Designing an antibody against a YlxR domain-containing protein

The site on this YlxR domain-containing protein poses a problem of charge. Lysines and arginines crowd its strands and helices, mixed with a few acidic and hydrophobic residues. Each basic side chain has a charged tip on a hydrocarbon stem, so a binder must choose where to pair charges and where to offer a nonpolar surface.

Target sequence: MKKRKIPMRKDLLTDTMQPKKELVRIVIDKEKNVSVDPTGKKAGRGAYVSLDPTKIKVAKEKHILDRSLGAKVPDGFYDELYSYVDHQKARKELFGDK

Starting antibody Fv: VH: QVQLQESGPGLVKPSETLSLTCTVSGGSISDGDYSWGWIRQPPGKGLEWIGSISATGYKDYNPSLKSRVTISVDTSKNQFSLKMNSMTAADTAVYYCARVRLRDLDSDDEDDGDYIDYWGQGTLVTVSS VL: QSALTQPPSVSGAPGQRVAISCTGSSAIDDVIGGVHWYQQLPRTAPKLLIYGSNKRPSGVPDRFSGSQSGTSASLVITGLQPEDEADYFCQSRVLFRGPGVFGTGTKVTVL

This is the structural model for those sequences.
């Protein structure tokens, strides 16, 4: 019997494969704009990070997203990403996986 | 078919600046799936990554060389270039340009990017008085 | 240390199997992500041989294969041919160390 494969993506914060649903998608579009993609449906090249606000601060210092996306990622986006990830982590802790 | 060709002087005096250009044919340097790199190999030795540049101008340099390296791209000429300041005899090497396939981060598989899929033929640069 | 460690040389007779390892030099320098392999024939540029640890580009014979287990990768050449006498380099990313790094290189000698 073939077991259904859980979608996996590389978490850029740990460089490990993680379930896609545990990750936040970041997308760079054809105009080179970077944004958070909560639904996973935005067009463009995607990258994934775990819900770890402390590691987002490290990623900003080391420009981890820039290399992986092949584009300059503004510091303002790293700050936006931090806020989003911090909020999503807090929501998950309060409401569980609902 | 993509081809890469290095051009520039084969001889550089000590303390001077190396300037190399790589011309890309059979493909577009503006393709966001790729970055464009420089690698060197001293005679009889291994490969050393110098750095890369994306079509949007993002630069990723070897930290040990960063202070004297500049890589630039000219999308209108389908070219990218290397400048390396303060050349010494230790910089004598064959210099390669390269196309780097970026990672496909939307994939279920392990990372299958950040590899060089095409190399230039290389150009020997000798640093000598 | 940022280099990936490979044996300096391996050798085999025609038709034999040789294997080349590629490992991080310390726990901090563990191999991360896919490992790529390049073949450099004498006095030529390197060419892509294996990417993503085990994938062959078009035109590479199936006697070349790659694998990865944890922090170590291996290139295997079966049915060794005289034309396989070359230098072989692995390459991968090392987290937090800038662009990718190359292995120290392995000379394959065909006896």
């Amino acid at each position: 019997m073939k077991k259904r494969k859980i979608p996996m993506r590389k978490d850029l914060l740990t460089d490990t494969m993680q379930p896609k649903k545990e990750l936040v998608r970041i997308v760079i579009d054809k105009e080179k704009n970077v944004s958070v993609d909560p639904t996973g449906k935005k067009a463009g090249r995607g990258a994934y990070v775990s819900l770890d606000p402390t590691k987002i601060k490290v990623a900003k210092e080391k420009h981890i997203l820039d290399r992986s996306l092949g584009a300059k990622v503004p510091d303002g986006f790293y700050d936006e990403l931090y806020s989003y990830v911090d909020h999503q982590k807090a929501r998950k802790e309060l409401f569980g996986d609902k | 078919q993509v081809q890469l060709q290095e051009s520039g002087p084969g001889l550089v005096k000590p303390s001077e600046t190396l300037s190399l250009t790589c011309t890309v044919s059979g493909g577009s340097i503006s393709d966001g799936d790729y970055s464009w790199g420089w690698i060197r190999q001293p005679p009889g030795k291994g490969l050393e990554w110098i750095g890369s540049i994306s079509a949007t101008g993002y630069k990723d340099y070897n930290p040990s060389l960063k202070s004297r390296v500049t890589i630039s791209v000219d999308t209108s000429k389908n070219q990218f270039s290397l400048k390396m300041n303060s050349m010494t005899a230790a910089d004598t090497a064959v210099y390669y340009c390269a196309r780097v396939r970026l990672r496909d981060l939307d994939s279920d598989d392990e990372d299958d990017g950040d590899y060089i899929d095409y190399w230039g033929q290389g150009t020997l640069v000798t640093v000598s008085s | 240390q940022s280099a990936l460690t490979q044996p300096p040389s391996v050798s085999g007779a025609p038709g034999q199997r040789v294997a080349i390892s590629c490992t991080g030099s310390s726990a901090i320098d563990d191999v991360i992500g896919g490992v790529h392999w390049y073949q450099q024939l004498p006095r030529t540029a390197p060419k892509l041989l294996i990417y993503g640890s085990n994938k062959r580009p078009s035109g590479v014979p199936d006697r070349f294969s790659g694998s990865q287990s944890g922090t170590s990768a291996s290139l295997v050449i079966t049915g060794l041919q005289p034309e396989d006498e070359a230098d072989y380099f692995c390459q991968s990313r090392v987290l937090f160390r800038g662009p990718g790094v190359f292995g120290t290189g392995t000379k394959v000698t065909v006896l």

Numbering is sequential along each chain, and antibody residues are marked heavy or light. Nothing here is measured: the structures are computed, and changes in binding reflect how a structure prediction model rates each interface. Each variant is made from, and compared with, the best so far, called the working design.

1. What comes of heavy Arg103→Gln/Glu110→Phe with light Phe96→Leu? Heavy Arg103 pairs with target Asp15 but sits near the like-charged Lys10, heavy Glu110 pairs with that lysine, and light Phe96 rests on target Val58, Lys62 and Ile64. Prediction: binding is expected to stay about level, so the starting design remains. Heavy Gln103 keeps a backbone hydrogen bond to target Arg45, heavy Phe110 lies against Lys10 and Met17, and light Leu96 only grazes Arg67. Relief from repulsion may offset the lost salt bridges and packing.

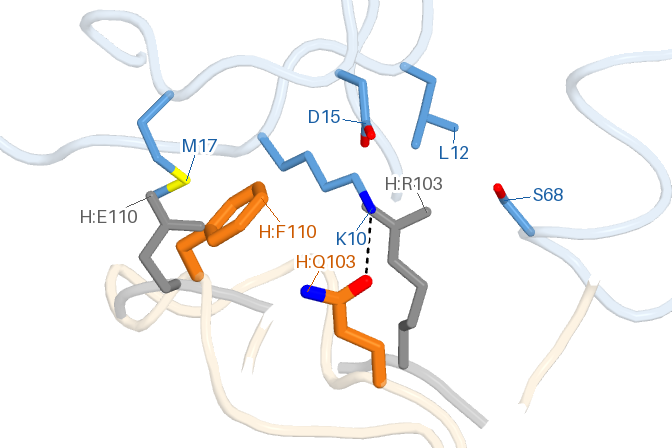
Heavy Arg103→Gln/Glu110→Phe near target Lys10, Asp15 and Met17, with old side chains gray, new ones orange and target residues blue. Each close-up shows one of several predicted models, with close polar atoms joined by dashes; the text counts only contacts that most of the models share.

2. How does heavy Thr56→Gln/Tyr58→Asn with light Arg93→Ser/Phe96→Ser fare? Heavy Thr56 touches target Lys32, and heavy Tyr58 covers Asp66, Arg67, Gly70 and Ala71. Light Arg93 skims target Asp15 and Arg67, while light Phe96 lies on the Lys62 and Ile64 patch. Prediction: the variant scores below the working design and is dropped. Its position on the target is uncertain. Trading two aromatic rings for small polar groups plausibly removes too much packing surface.

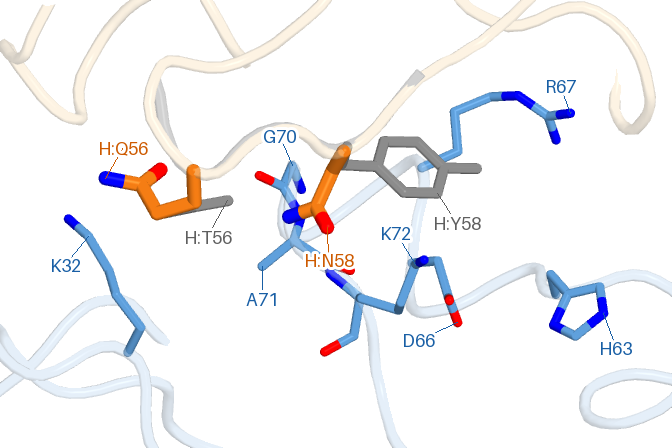
Heavy Tyr58→Asn/Thr56→Gln, laid onto the earlier pose, near target Lys32, Asp66 and Arg67.

3. What does one extra methylene do in heavy Asp108→Glu? The aspartate hydrogen bonds to the backbone of target Met8 and forms a salt bridge with Arg9. Prediction: this swap is expected to reduce affinity sharply and is not kept. No reliable binding arrangement emerges. Since the charge is unchanged, the likely cause is geometry: the longer side chain may misplace the carboxylate or disturb its loop.

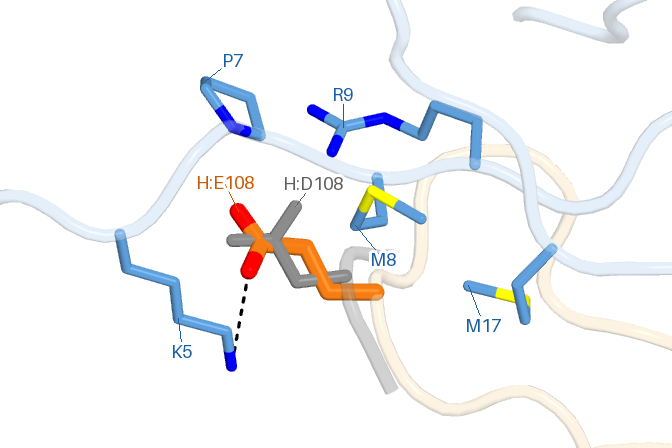
Heavy Asp108→Glu beside target Lys5, Met8 and Arg9.

4. What about heavy Gly32→Gln/Arg103→His/Asp106→Trp with light Gly98→Asp? Heavy Gly32 brushes target Arg45, heavy Arg103 pairs with Asp15, and light Gly98 bonds through its backbone to Arg67. Heavy Asp106 forms a salt bridge with target Arg25 and hydrogen bonds with Arg9, Gly46 and Tyr48. Prediction: the set is predicted to weaken binding greatly and is discarded. The model cannot place it with confidence. A bulky indole cannot reproduce the aspartate's polar network, making that swap a leading suspect among the four.

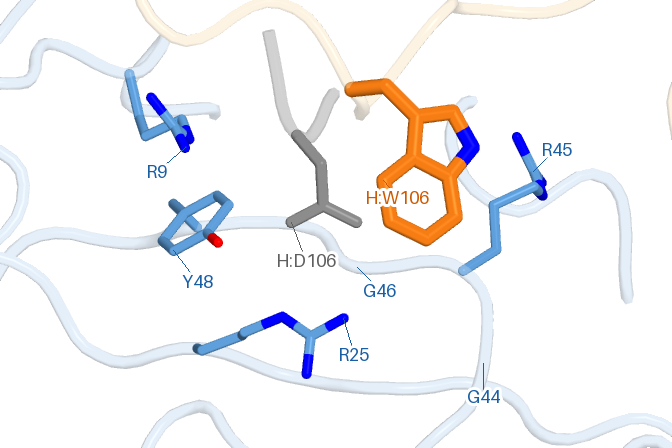
Heavy Asp106→Trp, laid onto the earlier pose, among target Arg9, Arg25, Gly46 and Tyr48.

5. Where does heavy Thr56→Ser/Tyr58→Ala/Leu102→Lys lead? These residues lie, respectively, against target Lys32, the stretch from Asp66 to Ala71, and Arg45. Prediction: the variant scores far below the working design, which stays. Its docking is unresolved. Alanine removes a broad ring and lysine brings positive charge to a position beside an arginine; either could be costly.

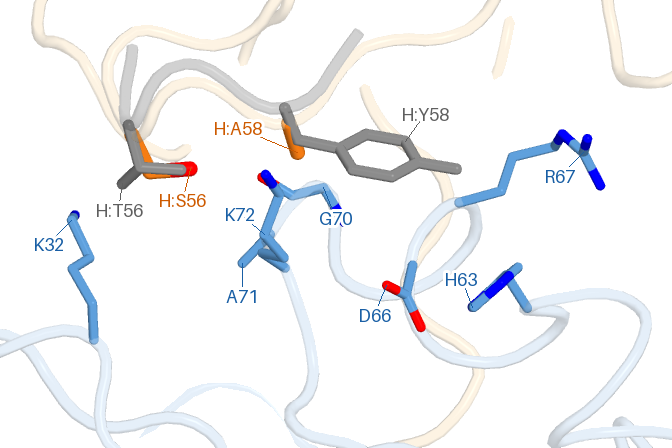
Heavy Tyr58→Ala/Thr56→Ser, laid onto the earlier pose, near target Lys32, Arg67 and Gly70.

6. What happens with heavy Leu105→Tyr alone? The leucine nestles against target Leu12, Ala47 and Ser68. Prediction: the swap is predicted to boost binding, and this variant becomes the working design. Tyrosine keeps all three neighbours and also reaches target Lys10, although light Ile32 loses touch with Asp15. The ring probably fills the space more fully and gives the lysine stem a face to lie on.

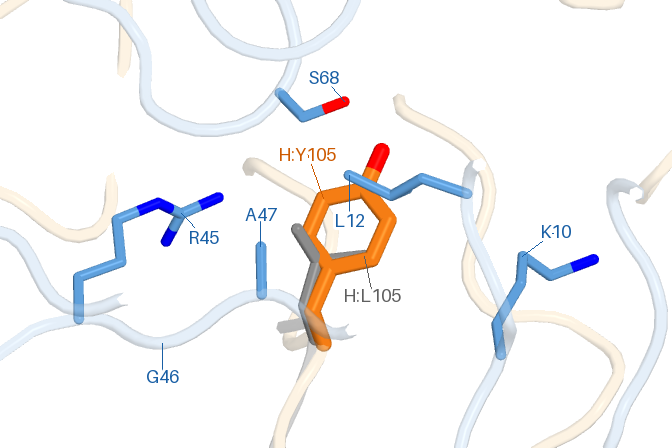
Heavy Leu105→Tyr among target Lys10, Leu12, Ala47 and Ser68.

7. What follows from heavy Tyr58→Asp/Arg103→Pro with light Phe96→Asp/Gly98→Asn? Heavy Tyr58 still covers target Asp66 and Arg67, and heavy Arg103 touches Lys10 and bonds to Arg45. Light Phe96 meets target Lys62, and light Gly98 grazes Arg67. Prediction: a large reduction in affinity is expected, and the swaps are left behind. No trustworthy complex is found. Added acids may not make up for two lost rings even on a basic surface, and proline could also distort the loop.

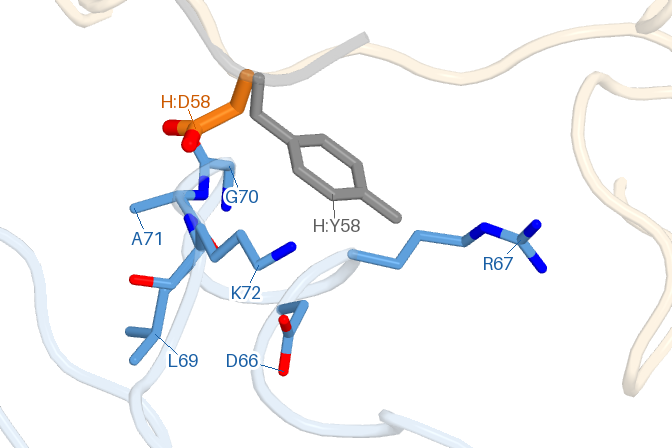
Heavy Tyr58→Asp, laid onto the earlier pose, near target Asp66, Arg67 and Gly70.

8. How does the interface respond to heavy Ser54→Leu/Glu110→Pro with light Arg93→Tyr/Arg97→Asp? Heavy Ser54 hydrogen bonds to the backbone of target Gly70, and heavy Glu110 now rests on Met17. Both light arginines lie near target Arg67, the first pressed against it. Prediction: together they are predicted to strengthen binding, and all four carry forward. Light Tyr93 hydrogen bonds to target Arg67, while heavy Pro110 keeps Met17 and adds a backbone bond to Lys10. Heavy Leu54 makes only glancing contact, light Asp97 nothing steady, and heavy Asp33 gains a salt bridge with target Arg45. Less repulsion near Arg67 is a plausible contributor, though no swap is isolated.

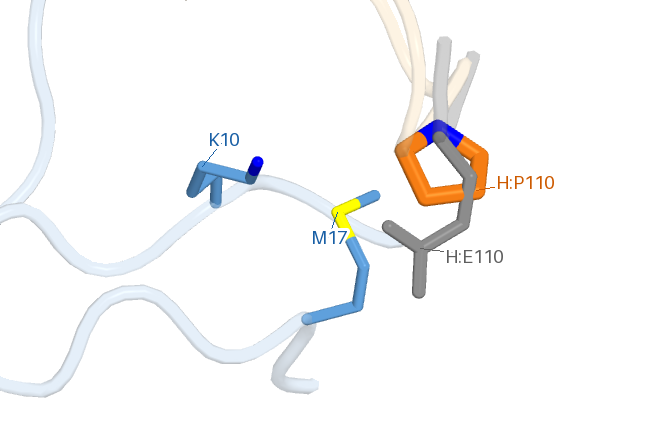
Heavy Glu110→Pro beside target Lys10 and Met17.

9. What is the effect of heavy Asp33→Phe with light Asp29→Asn/Leu95→Ser? Heavy Asp33 holds that salt bridge with target Arg45, light Leu95 touches Asp15, and light Asp29 has no steady partner. Prediction: the variant scores above the working design and replaces it. Heavy Phe33 lies against target Arg45, while neither new light residue makes a lasting contact. An aromatic face can suit arginine, and an exposed salt bridge may be worth little, but the credit belongs to the trio.

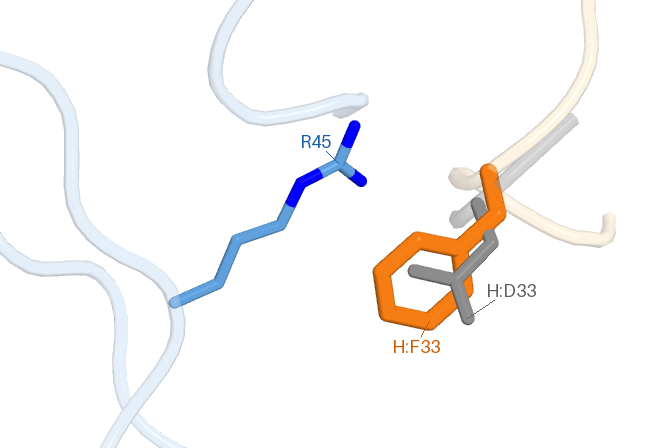
Heavy Asp33→Phe next to target Arg45.

10. What if heavy Tyr105→Leu restores the original residue? The tyrosine sits among target Lys10, Leu12, Ala47 and Ser68. Prediction: the reversal is predicted to diminish binding severely, so tyrosine stays. The complex no longer has a dependable pose. Leucine supported one in the starting design, which suggests that the altered interface has come to rely on the ring.

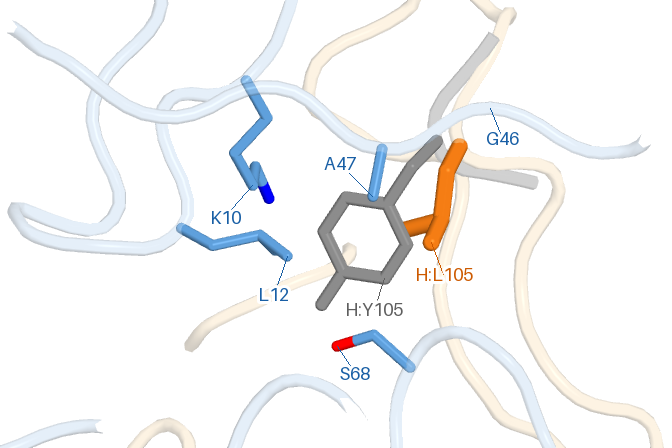
Heavy Tyr105→Leu near target Lys10, Leu12, Ala47 and Ser68.

11. How do heavy Gly32→Val/Tyr58→Phe and light Tyr93→Phe play out? Heavy Gly32 now bonds through its backbone to target Arg45, heavy Tyr58 contacts His63, Asp66 and Arg67, and light Tyr93 just reaches Arg67. Prediction: the combination is expected to reduce affinity substantially and is set aside. Heavy Val32 touches target Lys32 and Arg45 but lacks the hydrogen bond, and heavy Phe58 loses His63. Light Phe93 still grazes target Arg67, from which heavy Leu54 and Leu102 withdraw. The added branch or the missing hydroxyls may shift how the loops sit.

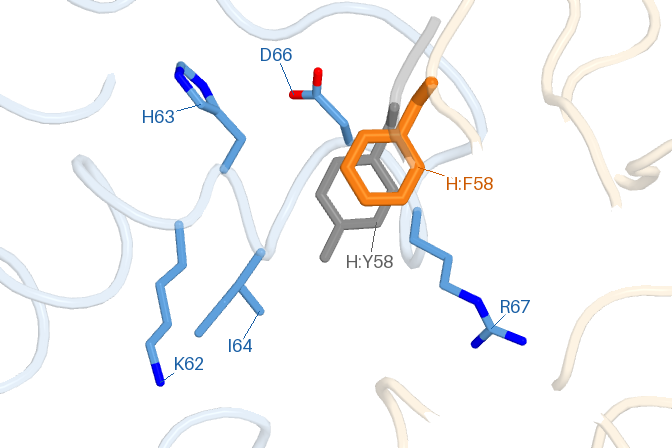
Heavy Tyr58→Phe beside target His63, Asp66 and Arg67.

12. What should we expect of heavy Phe33→Arg/Arg103→Pro/Pro110→Glu? The three old residues lie on target Arg45, Lys10 and Met17, in that order. Prediction: the variant falls far below the working design in score and is not adopted. Its placement is unreliable. Heavy Arg33 would face another arginine, and moving a proline within the long heavy loop may reshape it.

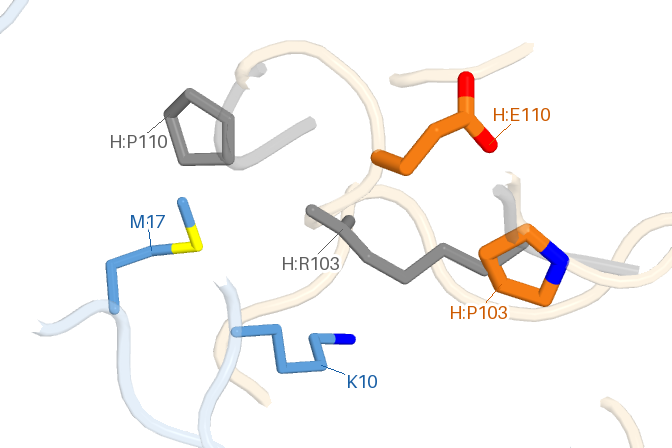
Heavy Arg103→Pro/Pro110→Glu near target Lys10 and Met17.

13. What does heavy Asp60→Leu do by itself? The aspartate forms a salt bridge with target Arg67. Prediction: affinity is expected to be essentially unchanged, and the working design stands. Leucine leans on the same arginine, while heavy Leu102 loses contact with it and heavy Asp108 loses a salt bridge to target Lys5. Nonpolar contact appears to serve about as well as charge pairing here.

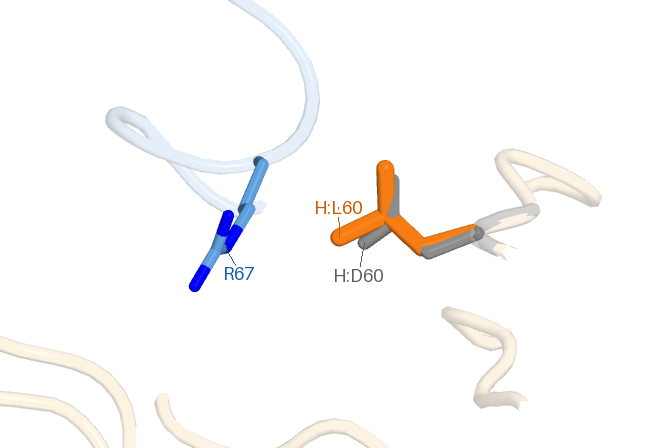
Heavy Asp60→Leu next to target Arg67.

14. How about heavy Arg103→Lys/Tyr105→Trp/Asp108→Gly with light Phe96→Leu? Heavy Arg103 and Tyr105 both touch target Lys10, the tyrosine also meeting Leu12, Ala47 and Ser68. Heavy Asp108 pairs with target Lys5, and light Phe96 now rests on Asp15. Prediction: these swaps are predicted to weaken binding markedly, and none is retained. Heavy Trp105 keeps the tyrosine's neighbours, but heavy Lys103 keeps the repulsion without the packing. Heavy Gly108 and light Leu96 only skim the target, and heavy Leu54 and Leu102 leave Arg67. The losses may add up, so tryptophan cannot be judged separately.

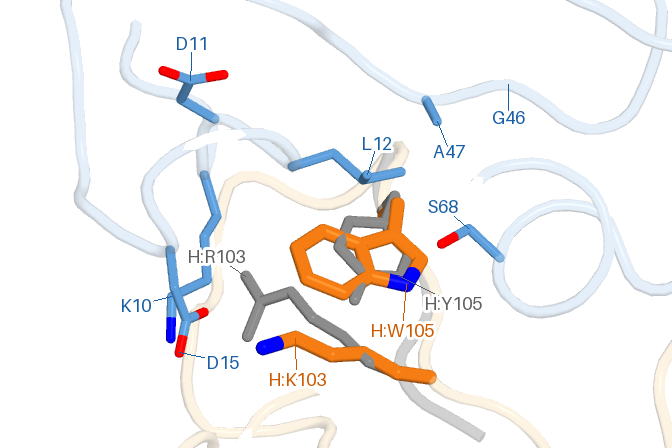
Heavy Tyr105→Trp/Arg103→Lys near target Lys10, Leu12, Ala47 and Ser68.

15. What results from heavy Asp60→Leu/Ile116→Leu with light Gly98→Met? Heavy Asp60 pairs with target Arg67, and the other two have no steady contact. Prediction: the set is expected to enhance affinity and becomes the working design. Heavy Leu60 lies on target Arg67, light Tyr93 gains a hydrogen bond and packing with Asp15, and heavy Asp108 lets go of Lys5. Heavy Leu116 and light Met98 still have no steady target partner. Since heavy Asp60→Leu alone is neutral, they may act indirectly through loop shape; the contacts do not settle it.

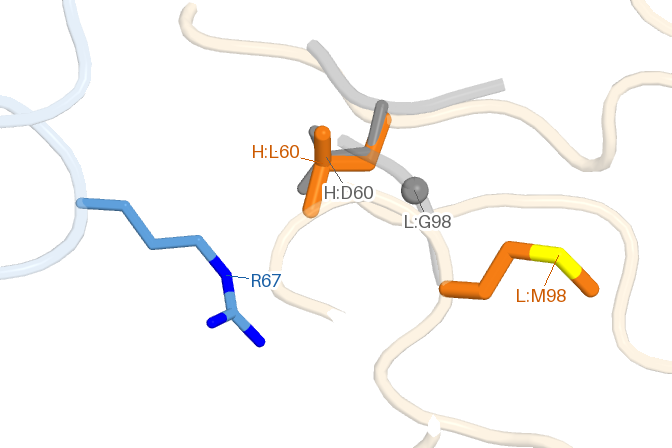
Heavy Asp60→Leu and light Gly98→Met with target Arg67.

16. Where does heavy Phe33→Pro/Leu102→Phe/Arg103→Ser take us? The old residues rest on target Arg45, Arg67 and Lys10, respectively. Prediction: the swaps are predicted to diminish binding steeply and are rejected. The model finds no convincing fit. Losing the ring beside target Arg45 or crowding Arg67 could be responsible, but the causes cannot be separated.

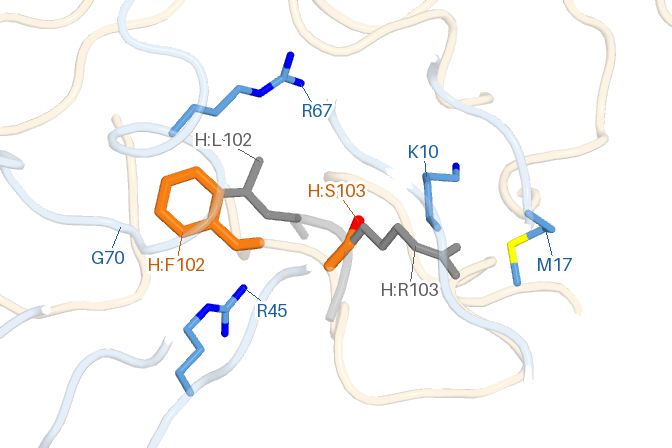
Heavy Leu102→Phe/Arg103→Ser near target Lys10, Arg45 and Arg67.

17. What comes of heavy Arg103→Pro with light Tyr93→Arg/Ser95→Leu? Heavy Arg103 lies against target Lys10, light Tyr93 hydrogen bonds to Asp15, and light Ser95 brushes that aspartate. Prediction: the variant scores below the working design, which is kept. Light Arg93 forms a salt bridge with target Asp15 but approaches Lys10, and light Leu95 also meets Asp15. Heavy Pro103 makes only faint contact, heavy Leu60 leaves target Arg67, and light Phe96 leaves Ile64. Repulsion seems to be relocated rather than removed, and the new contacts apparently do not repay the lost ones.

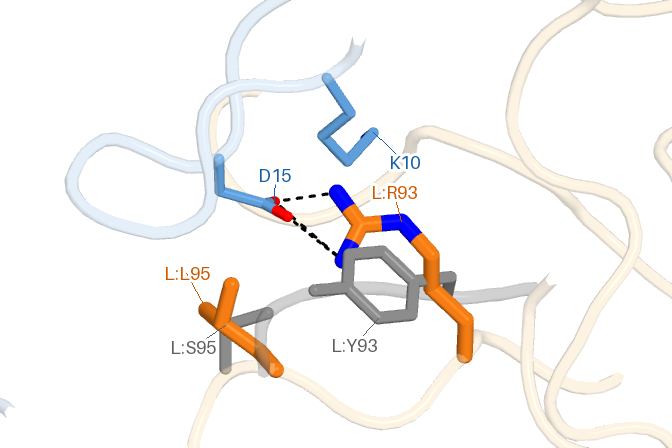
Light Tyr93→Arg/Ser95→Leu beside target Lys10 and Asp15.

The best design overall is variant 15, which scores far above the start and has a confidently modelled interface. It carries heavy Asp33→Phe/Ser54→Leu/Asp60→Leu/Leu105→Tyr/Glu110→Pro/Ile116→Leu and light Asp29→Asn/Arg93→Tyr/Leu95→Ser/Arg97→Asp/Gly98→Met.

Final antibody Fv: VH: QVQLQESGPGLVKPSETLSLTCTVSGGSISDGFYSWGWIRQPPGKGLEWIGSILATGYKLYNPSLKSRVTISVDTSKNQFSLKMNSMTAADTAVYYCARVRLRDYDSDDPDDGDYLDYWGQGTLVTVSS VL: QSALTQPPSVSGAPGQRVAISCTGSSAINDVIGGVHWYQQLPRTAPKLLIYGSNKRPSGVPDRFSGSQSGTSASLVITGLQPEDEADYFCQSYVSFDMPGVFGTGTKVTVL

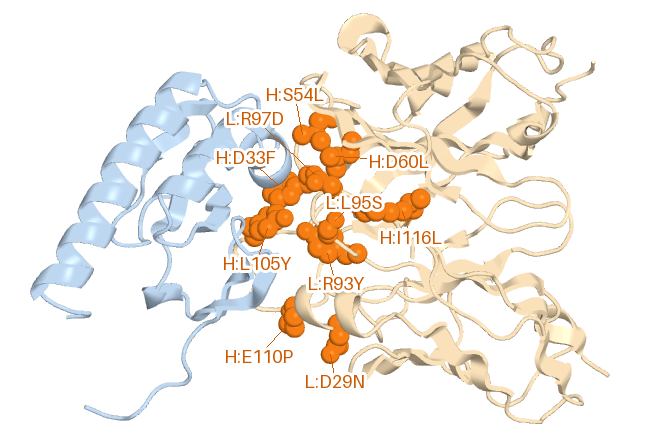
The whole final complex, with the target pale blue, the antibody pale orange and side chains that differ from the start as orange spheres.

What does this target want? The predictions favor aromatic and aliphatic surfaces against its basic side chains, with acids at selected points. The clearest case is tyrosine at heavy 105, among target Lys10, Leu12, Ala47 and Ser68. Beside it, heavy Asp106 anchors a polar network with target Arg9, Arg25, Gly46 and Tyr48. Target Arg67 is surrounded by heavy Leu54, Tyr58, Leu60 and Leu102 and light Phe96 and Pro99, with heavy Asp114 supplying the countercharge.

Support for the remaining positions comes from combined swaps. The favored design puts heavy Gly32 and Phe33 at target Arg45, heavy Pro110 on Met17, light Tyr93 at Asp15 and light Asp97 opposite Lys62.

The predictions argue against shrinking heavy Tyr105 to leucine or lengthening heavy Asp108, even though that aspartate has no steady contact in the final complex. More tentatively, they discourage replacing heavy Tyr58 or Asp106 and adding positive charge near target Lys10, Arg45 or Arg67.